The target is 3-dehydroquinate dehydratase.

Target sequence: MKKYIYIINGPNLNFIGKREIKIYGNKSFNCFYKKLKNKYKKNIKLKYFQTNSESKIINKLYKLNKKNIYGILLNAAAYSHTSLSILDCIKSIKIPVIEIHISNIYKREKIRNISLISKNCKGIIVGFGLLSYDIALYYFCNK

Starting binder: DDYLIIIVALSKKTALIFKVPKSDEKLLKQAKEAIKEAEKIFGGNEKAIKKLAKKIKKLGFEVSLISIKELEKLIQ

Backbone model:
Amino acid sequence: MKKYIYIINGPNLNFIGKREIKIYGNKSFNCFYKKLKNKYKKNIKLKYFQTNSESKIINKLYKLNKKNIYGILLNAAAYSHTSLSILDCIKSIKIPVIEIHISNIYKREKIRNISLISKNCKGIIVGFGLLSYDIALYYFCNK
Amino acid sequence: DDYLIIIVALSKKTALIFKVPKSDEKLLKQAKEAIKEAEKIFGGNEKAIKKLAKKIKKLGFEVSLISIKELEKLIQ
């Protein structure tokens, strides 16, 4: 029986390969997602959801909590640093969440230096670019 | 399962991996401070990286340094 894992990407992350190569690497996320899906296809059913809306992230998390989901990889972008609502949502669901930050964030504004939501996550991965998603999937496949 | 697992890139060659018990709010606060410090030294020299790893270990965290090449081999 295959285990379902969702990648949830927040604001502006669907265009990483086209607009923010200097910050987030040189590959489009959709191309990278297809490679990840193929790499882990024997062990997991990988799904992808992207939104620019805080409320849609919350609603998606609750919707997934009604299903038999094995894990969530969450890159909430700026909401990781500002959203008490996402923090509370993660606390209330049974699905383990690994938080992802792909960029070198110490060259940015101070508000991005620490995650609010990590307290209720299973783990946090910082600064590996797109490889961060691979690391998180490896964890779920080998725990 | 009472641990927060933290994996942080310290440079293009080195990553820091550590675990923090979630039941210990004092250690969680100290882990957040350690993440801030790790992010400040990103791309720094090896001396700064080793100094940070020793500092985190003194706080009672289980800590490991790993090369990014080794990490990529493990997951690739």

Every structure and binding outcome here comes from computed predictions rather than measurements.

## Design 1

Q: In the binder's loops, Lys22 hydrogen-bonds to the backbone of target Cys121, and Phe42 grazes target Asn104. Is Lys22His/Phe42Ile bad news for predicted binding?

A: Yes, predicted binding suffers, and the starting design stays. No reliable pose emerges. Histidine may be too short to keep the hydrogen bond, but either substitution could be responsible.

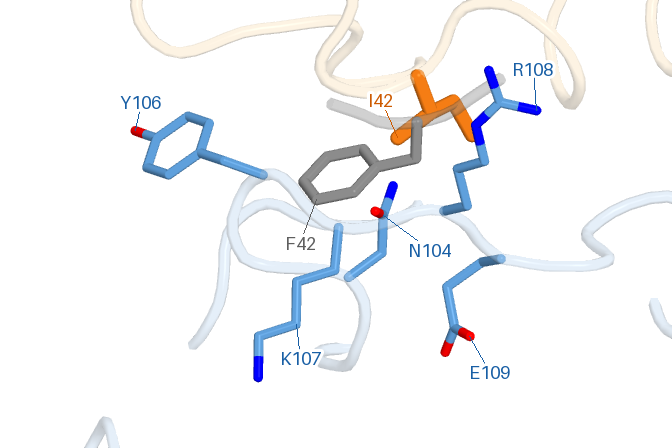
Phe42Ile near target Asn104 and Tyr106, with the old side chain gray, the new one orange and target residues blue. Throughout, dashed lines are the polar contacts of just the one model drawn; some don't hold up in repeat predictions, and the text doesn't count them.

## Design 2

Q: Ile68, in the binder's third helix, rests against target Phe128. Does Ile68Trp improve predicted binding?

A: No, modelled binding gets worse, so isoleucine stays. The binder's placement becomes uncertain. Although tryptophan is also hydrophobic, its double ring may be too large for the space beside Phe128.

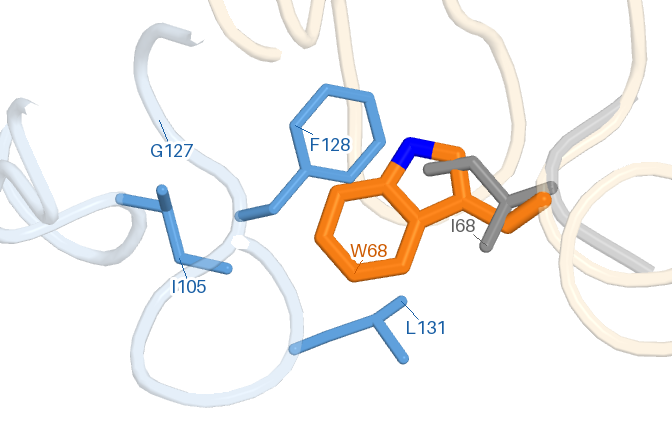
Ile68Trp with target Phe128 and Leu131.

## Design 3

Q: Binder Lys22 bonds to the backbone of target Cys121, while Lys40, in the binder's first helix, has no consistent partner. Is Lys22Leu/Lys40Val neutral for predicted binding?

A: No, it is predicted to be detrimental and is dropped. There is no dependable pose to inspect. Leucine's side chain cannot donate a hydrogen bond, which may account for part of the loss.

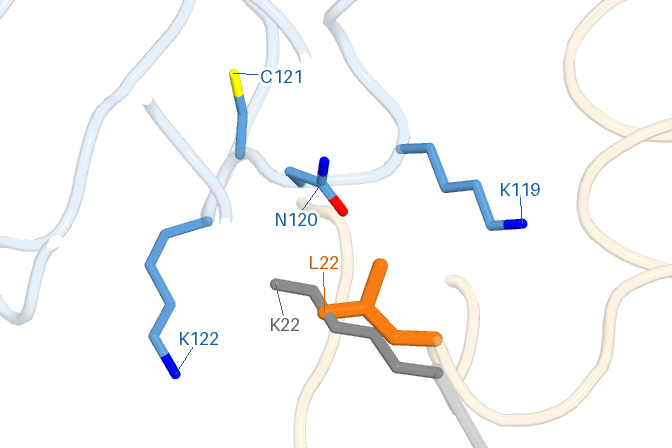
Lys22Leu with target Lys119, Cys121 and Lys122.

## Design 4

Q: Ile7, on the binder's first strand, pairs with the backbone of target Ile124 and Val126 and touches Ile125 and Phe128. Binder Leu71, in the third helix, meets target Phe128 and Ile135. Would you expect Ile7Gln/Leu71Gln to loosen the binder's hold?

A: Yes, the predicted hold loosens greatly, and neither substitution is kept. No clear pose forms, plausibly because polar amides make poor partners for this hydrophobic patch.

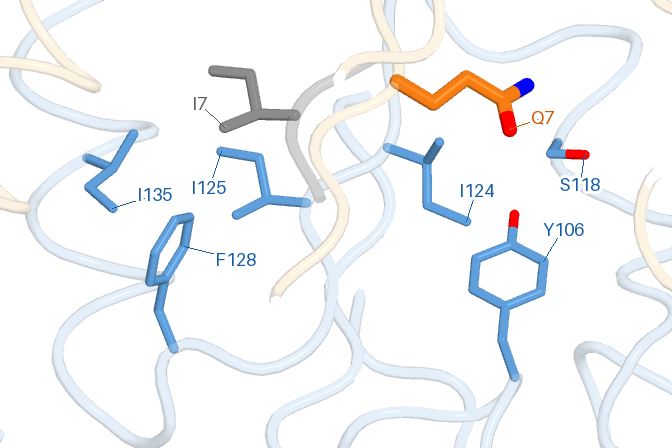
Ile7Gln with target Ile125, Phe128 and Ile135.

## Design 5

Q: Ala15, on the binder's second strand, sits against target Phe128. Judge the Ala15Val variant: does predicted binding drop?

A: Yes, it drops in the model, and alanine remains. The complex is too uncertain to show why, but a spot that fits a methyl group may lack room for branched valine.

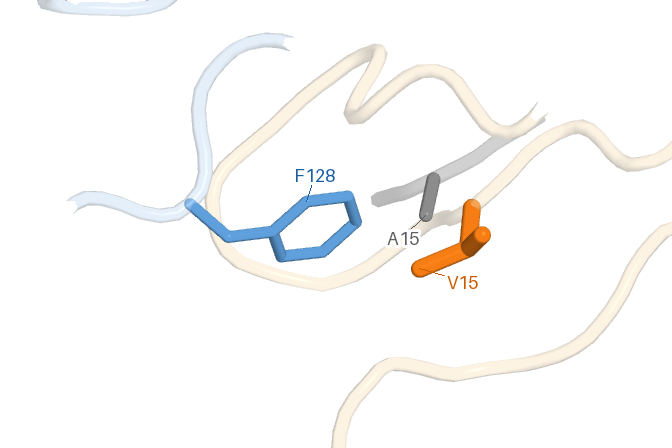
Ala15Val with target Phe128.

## Design 6

Q: Ile6, on the binder's first strand, touches target Ile124, and binder Leu71 touches target Phe128 and Ile135. Does Ile6Glu/Leu71Tyr spell trouble for predicted binding?

A: Yes, computed binding suffers badly, and the pair is discarded. With no trustworthy pose, the cause could be a charge against Ile124, a bulky ring near Phe128, or both.

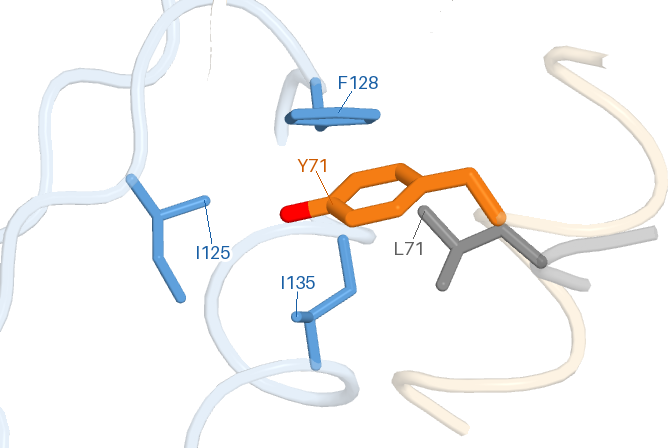
Leu71Tyr, laid onto the earlier design's pose, with target Ile125, Phe128 and Ile135.

## Design 7

Q: Binder Lys22 reaches the backbone of target Cys121, and Glu72, in the binder's third helix, lies against target Leu131. Does Lys22Val/Glu72Asp improve modelled binding?

A: No, predicted binding is far worse, so the starting design is still the best design so far. The pose is unresolved. Valine cannot make lysine's side-chain hydrogen bond, and aspartate may fall short of Leu131.

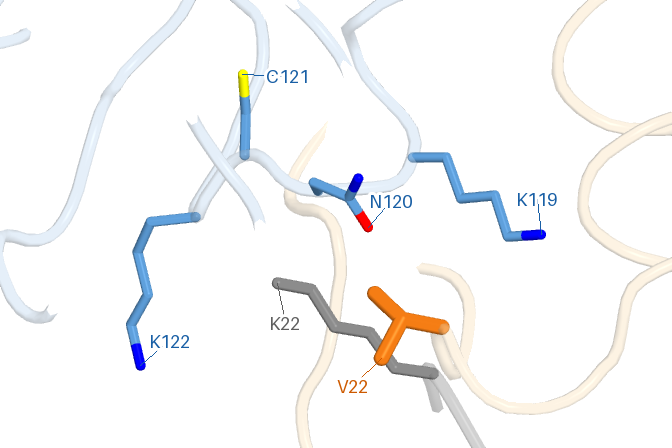
Lys22Val with target Asn120, Cys121 and Lys122.

## Design 8

Q: Lys36, in the binder's first helix, brushes target Asn113, and Leu74, in its third, leans on target Tyr138. Is Lys36Val/Leu74Ile a neutral change for predicted binding?

A: No, it is predicted to be beneficial, and both substitutions carry forward. Val36 settles against Asn113, while Ile74 keeps the Tyr138 contact. Shedding a flexible, charged side chain or refining the fit on the ring could explain the gain.

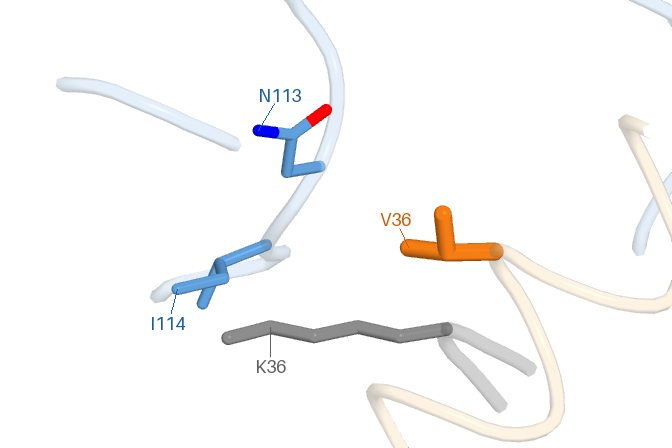
Lys36Val with target Asn113 and Ile114.

## Design 9

Q: On the binder's first strand, Ile5 pairs with the backbone of target Lys122 and Ile124 and touches Tyr139. Binder Val8 touches target Val126. Would you expect Ile5Glu/Val8Tyr to loosen the hold?

A: Yes, the modelled hold loosens, and both are dropped. Glu5 keeps the backbone pairing but loses Tyr139. Tyr8 adds a hydrogen bond to target Asn104 and contact with Tyr106, while binder Glu39 loses its own bond to Asn104. The losses apparently outweigh the additions.

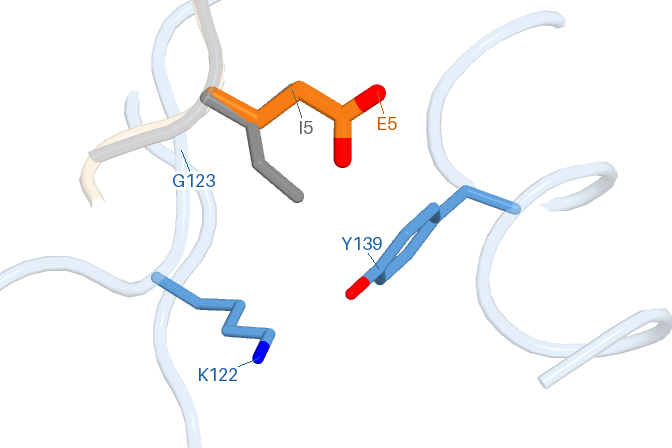
Ile5Glu with target Lys122, Gly123 and Tyr139.

## Design 10

Q: Binder Val36 rests on target Asn113. Judge the Val36Ala variant: does predicted binding fall?

A: No, it holds about steady in the model, and valine stays. Ala36 only skims target Ile114. At target Asn104, binder Phe42 gains contact and binder Glu39 loses its hydrogen bond. Valine's contact with Asn113 seems to contribute little.

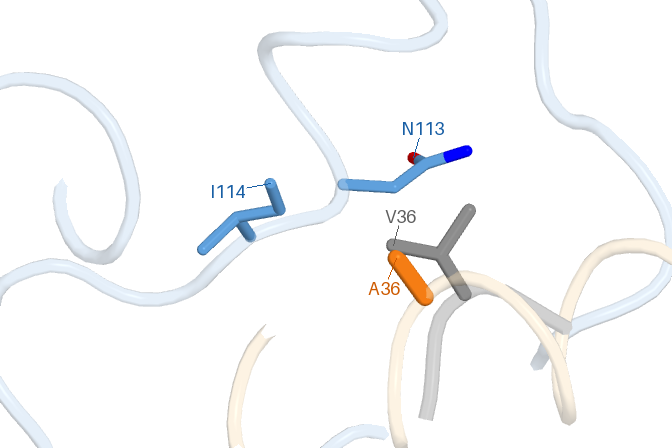
Val36Ala with target Asn113 and Ile114.

## Design 11

Q: Leu4, on the binder's first strand, touches target Ser118 and Gly123, and binder Lys22 bonds to target Cys121. Is Leu4Gln/Lys22Leu bad news for predicted binding?

A: No, the prediction is roughly neutral, and the pair is not adopted. Leu22 has no lasting contact, but Gln4 hydrogen-bonds to the backbone of target Ser118 and Cys121 and touches Ile124. Binder Tyr3 also gains a backbone hydrogen bond to target Lys122. These bonds may compensate for the missing lysine.

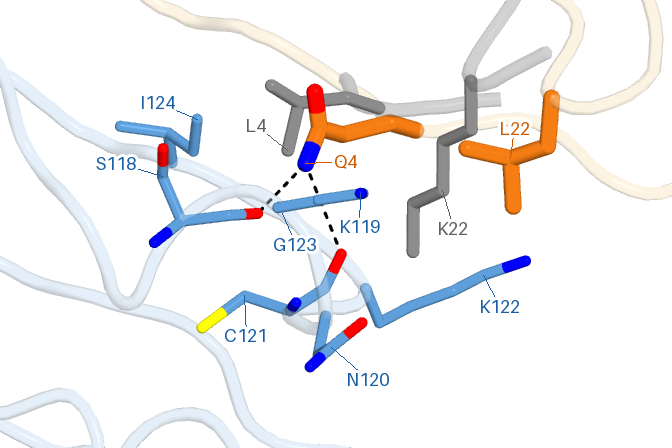
Leu4Gln/Lys22Leu with target Ser118, Cys121 and Ile124.

## Design 12

Q: Binder Leu4 lies against target Ser118 and Gly123, and binder Val36 against target Asn113. Does Leu4Phe/Val36Leu improve predicted binding?

A: No, computed binding worsens, and neither is kept. Phe4 additionally reaches target Cys121, Lys122 and Ile124, and Leu36 retains Asn113. However, binder Glu25 loses its salt bridge to target Lys119, and binder Glu39 its bond to target Asn104. The extra bulk may nudge the binder's first helix away from these partners.

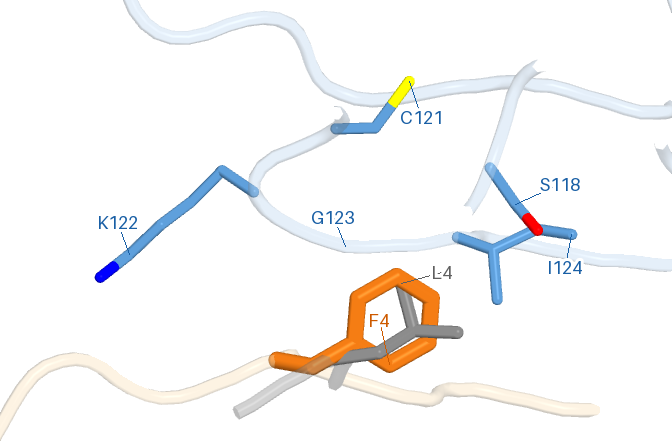
Leu4Phe with target Ser118, Gly123 and Ile124.

## Design 13

Q: Binder Leu4 meets target Ser118 and Gly123, and binder Ile68 meets target Phe128. Is Leu4Phe/Ile68Leu neutral as far as predicted binding goes?

A: No, it is predicted to be highly detrimental and is discarded. No convincing pose appears. Both designs containing Phe4 lose ground, and the larger loss here suggests that isoleucine's shape at position 68 may matter too.

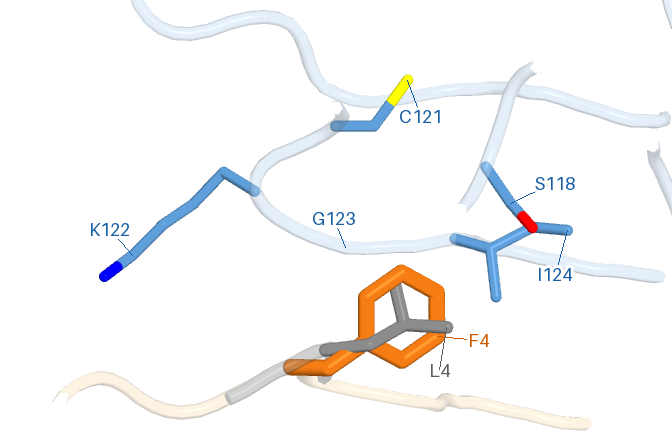
Leu4Phe with target Ser118, Cys121 and Lys122.

## Design 14

Q: Ile75, in the binder's third helix, makes a backbone hydrogen bond to target Lys39 and nestles among target Leu131, Asp134 and Tyr138. Would you expect Ile75Tyr to loosen the hold?

A: Yes, the predicted hold loosens sharply, so isoleucine stays. The binder no longer has a well-defined placement, perhaps because a long, rigid ring cannot fit against this target helix.

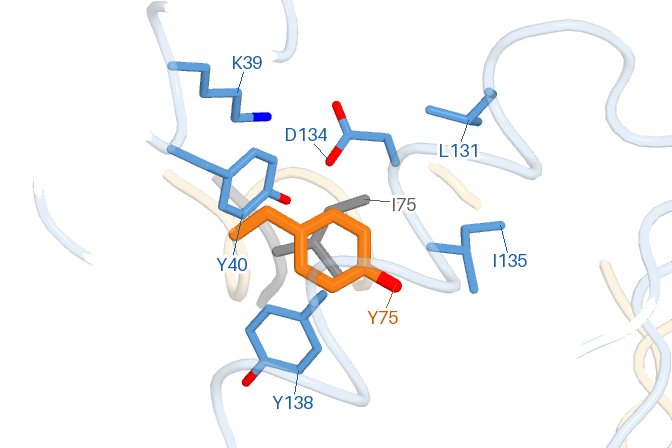
Ile75Tyr with target Lys39, Leu131, Asp134 and Tyr138.

## Design 15

Q: Binder Lys22 bonds to target Cys121, and Glu39, in the binder's first helix, to target Asn104. Judge the Lys22Leu/Glu39Gln variant: does predicted binding drop?

A: No, it stays about level in the model, leaving the best design so far unchanged. Gln39 makes backbone-mediated hydrogen bonds with target Asn104 and Ile105 and touches Val126. Leu22 trades the Cys121 bond for contact with target Lys119. A gain at one site may offset a loss at the other.

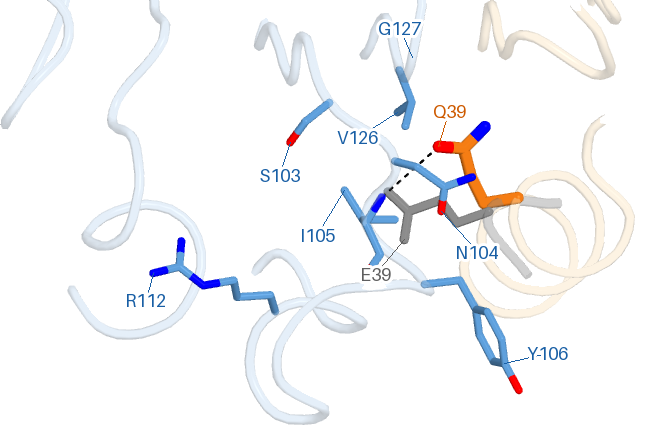
Glu39Gln with target Asn104, Ile105 and Val126.

## Design 16

Q: Binder Glu39 hydrogen-bonds to target Asn104. Is Glu39Gln on its own bad news for predicted binding?

A: No, good news: predicted binding rises greatly, and Gln39 carries forward. Here it lies against target Tyr106 and Val126, and binder Val36 gains contact with target Ile114. A neutral amide probably suits this partly hydrophobic spot better than a charge. Design 15 differs only by Lys22Leu, so that substitution is costly in this setting.

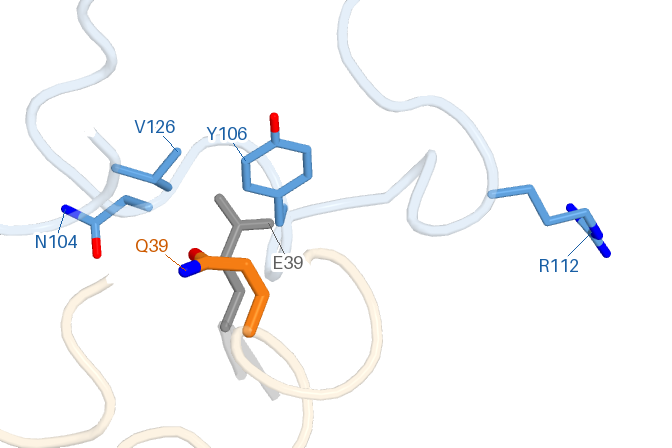
Glu39Gln with target Asn104, Tyr106 and Val126.

## Design 17

Q: Binder Ile7 pairs with the target strand and touches its Ile125 and nearby Phe128, while binder Phe42 has no stable contact. Does Ile7Trp/Phe42Tyr improve predicted binding?

A: Yes, modelled binding improves, and both carry forward. Trp7 keeps isoleucine's contacts and extends to target Ile135 and Tyr139, while Tyr42 only grazes target Asn104. Fuller coverage of the hydrophobic patch is a plausible reason, though neither substitution is tested alone.

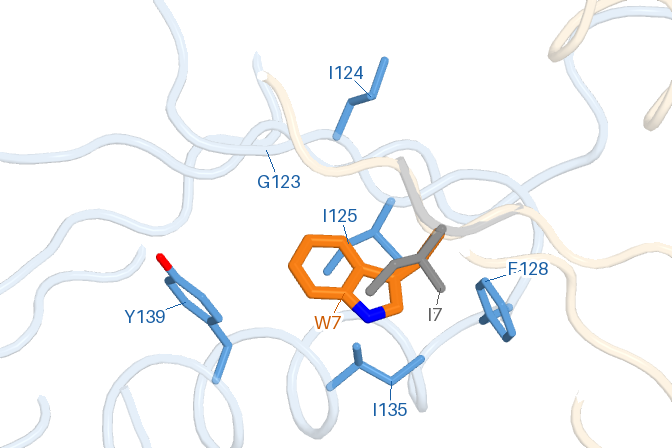
Ile7Trp with target Ile125, Phe128, Ile135 and Tyr139.

## Design 18

Q: Binder Ile6 touches target Ile124, and binder Ile68 touches target Phe128. Is Ile6Tyr/Ile68Phe neutral for predicted binding?

A: No, it is predicted to be very harmful and is dropped. Both rings keep the old partners, and some contacts appear elsewhere. Yet binder Gln39 loses a backbone hydrogen bond to target Asn104, and binder Leu4 and Leu28 lose target Ile124 and Lys119, respectively. The rings may shift the binder, though the contacts do not fully explain so large a fall.

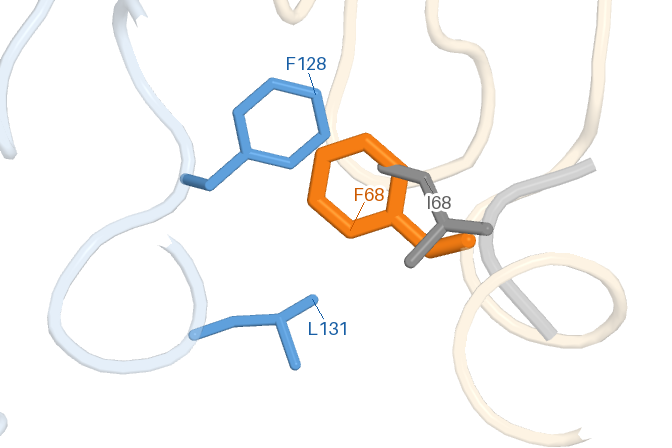
Ile68Phe with target Phe128 and Leu131.

## What the predictions favor

The best overall is design 17, which carries Ile7Trp/Lys36Val/Glu39Gln/Phe42Tyr/Leu74Ile. Its interface is modelled with confidence, and it is predicted to bind far better than the starting design.

Final binder: DDYLIIWVALSKKTALIFKVPKSDEKLLKQAKEAIVEAQKIYGGNEKAIKKLAKKIKKLGFEVSLISIKELEKIIQ

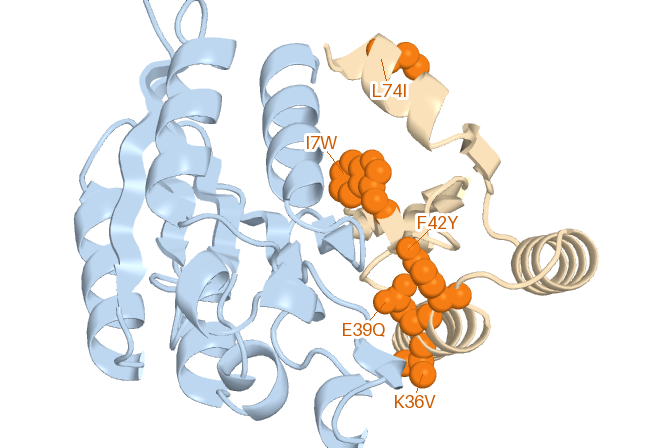
The whole final complex, with the target pale blue, the binder pale orange and side chains that differ from the start as orange spheres.

The predictions favor a binder strand whose positions 5, 7 and 9 pair with the backbone of target Lys122, Ile124 and Val126. Its side chains are best kept hydrophobic, with room for tryptophan at position 7. Around target Phe128 and the helix from Leu131 to Tyr139, the favored binder residues are small Ala15 and aliphatic Ile68, Leu71, Ile74 and Ile75. On the polar side, the models prefer neutral glutamine at binder position 39 and a hydrogen-bond donor, such as binder Lys22, for the backbone of target Cys121.

The predictions argue against extra bulk at binder positions 15, 68 and 75. On the weaker evidence of paired substitutions, they also discourage phenylalanine at 4, glutamate at 5 or 6, and glutamine at 7 or 71.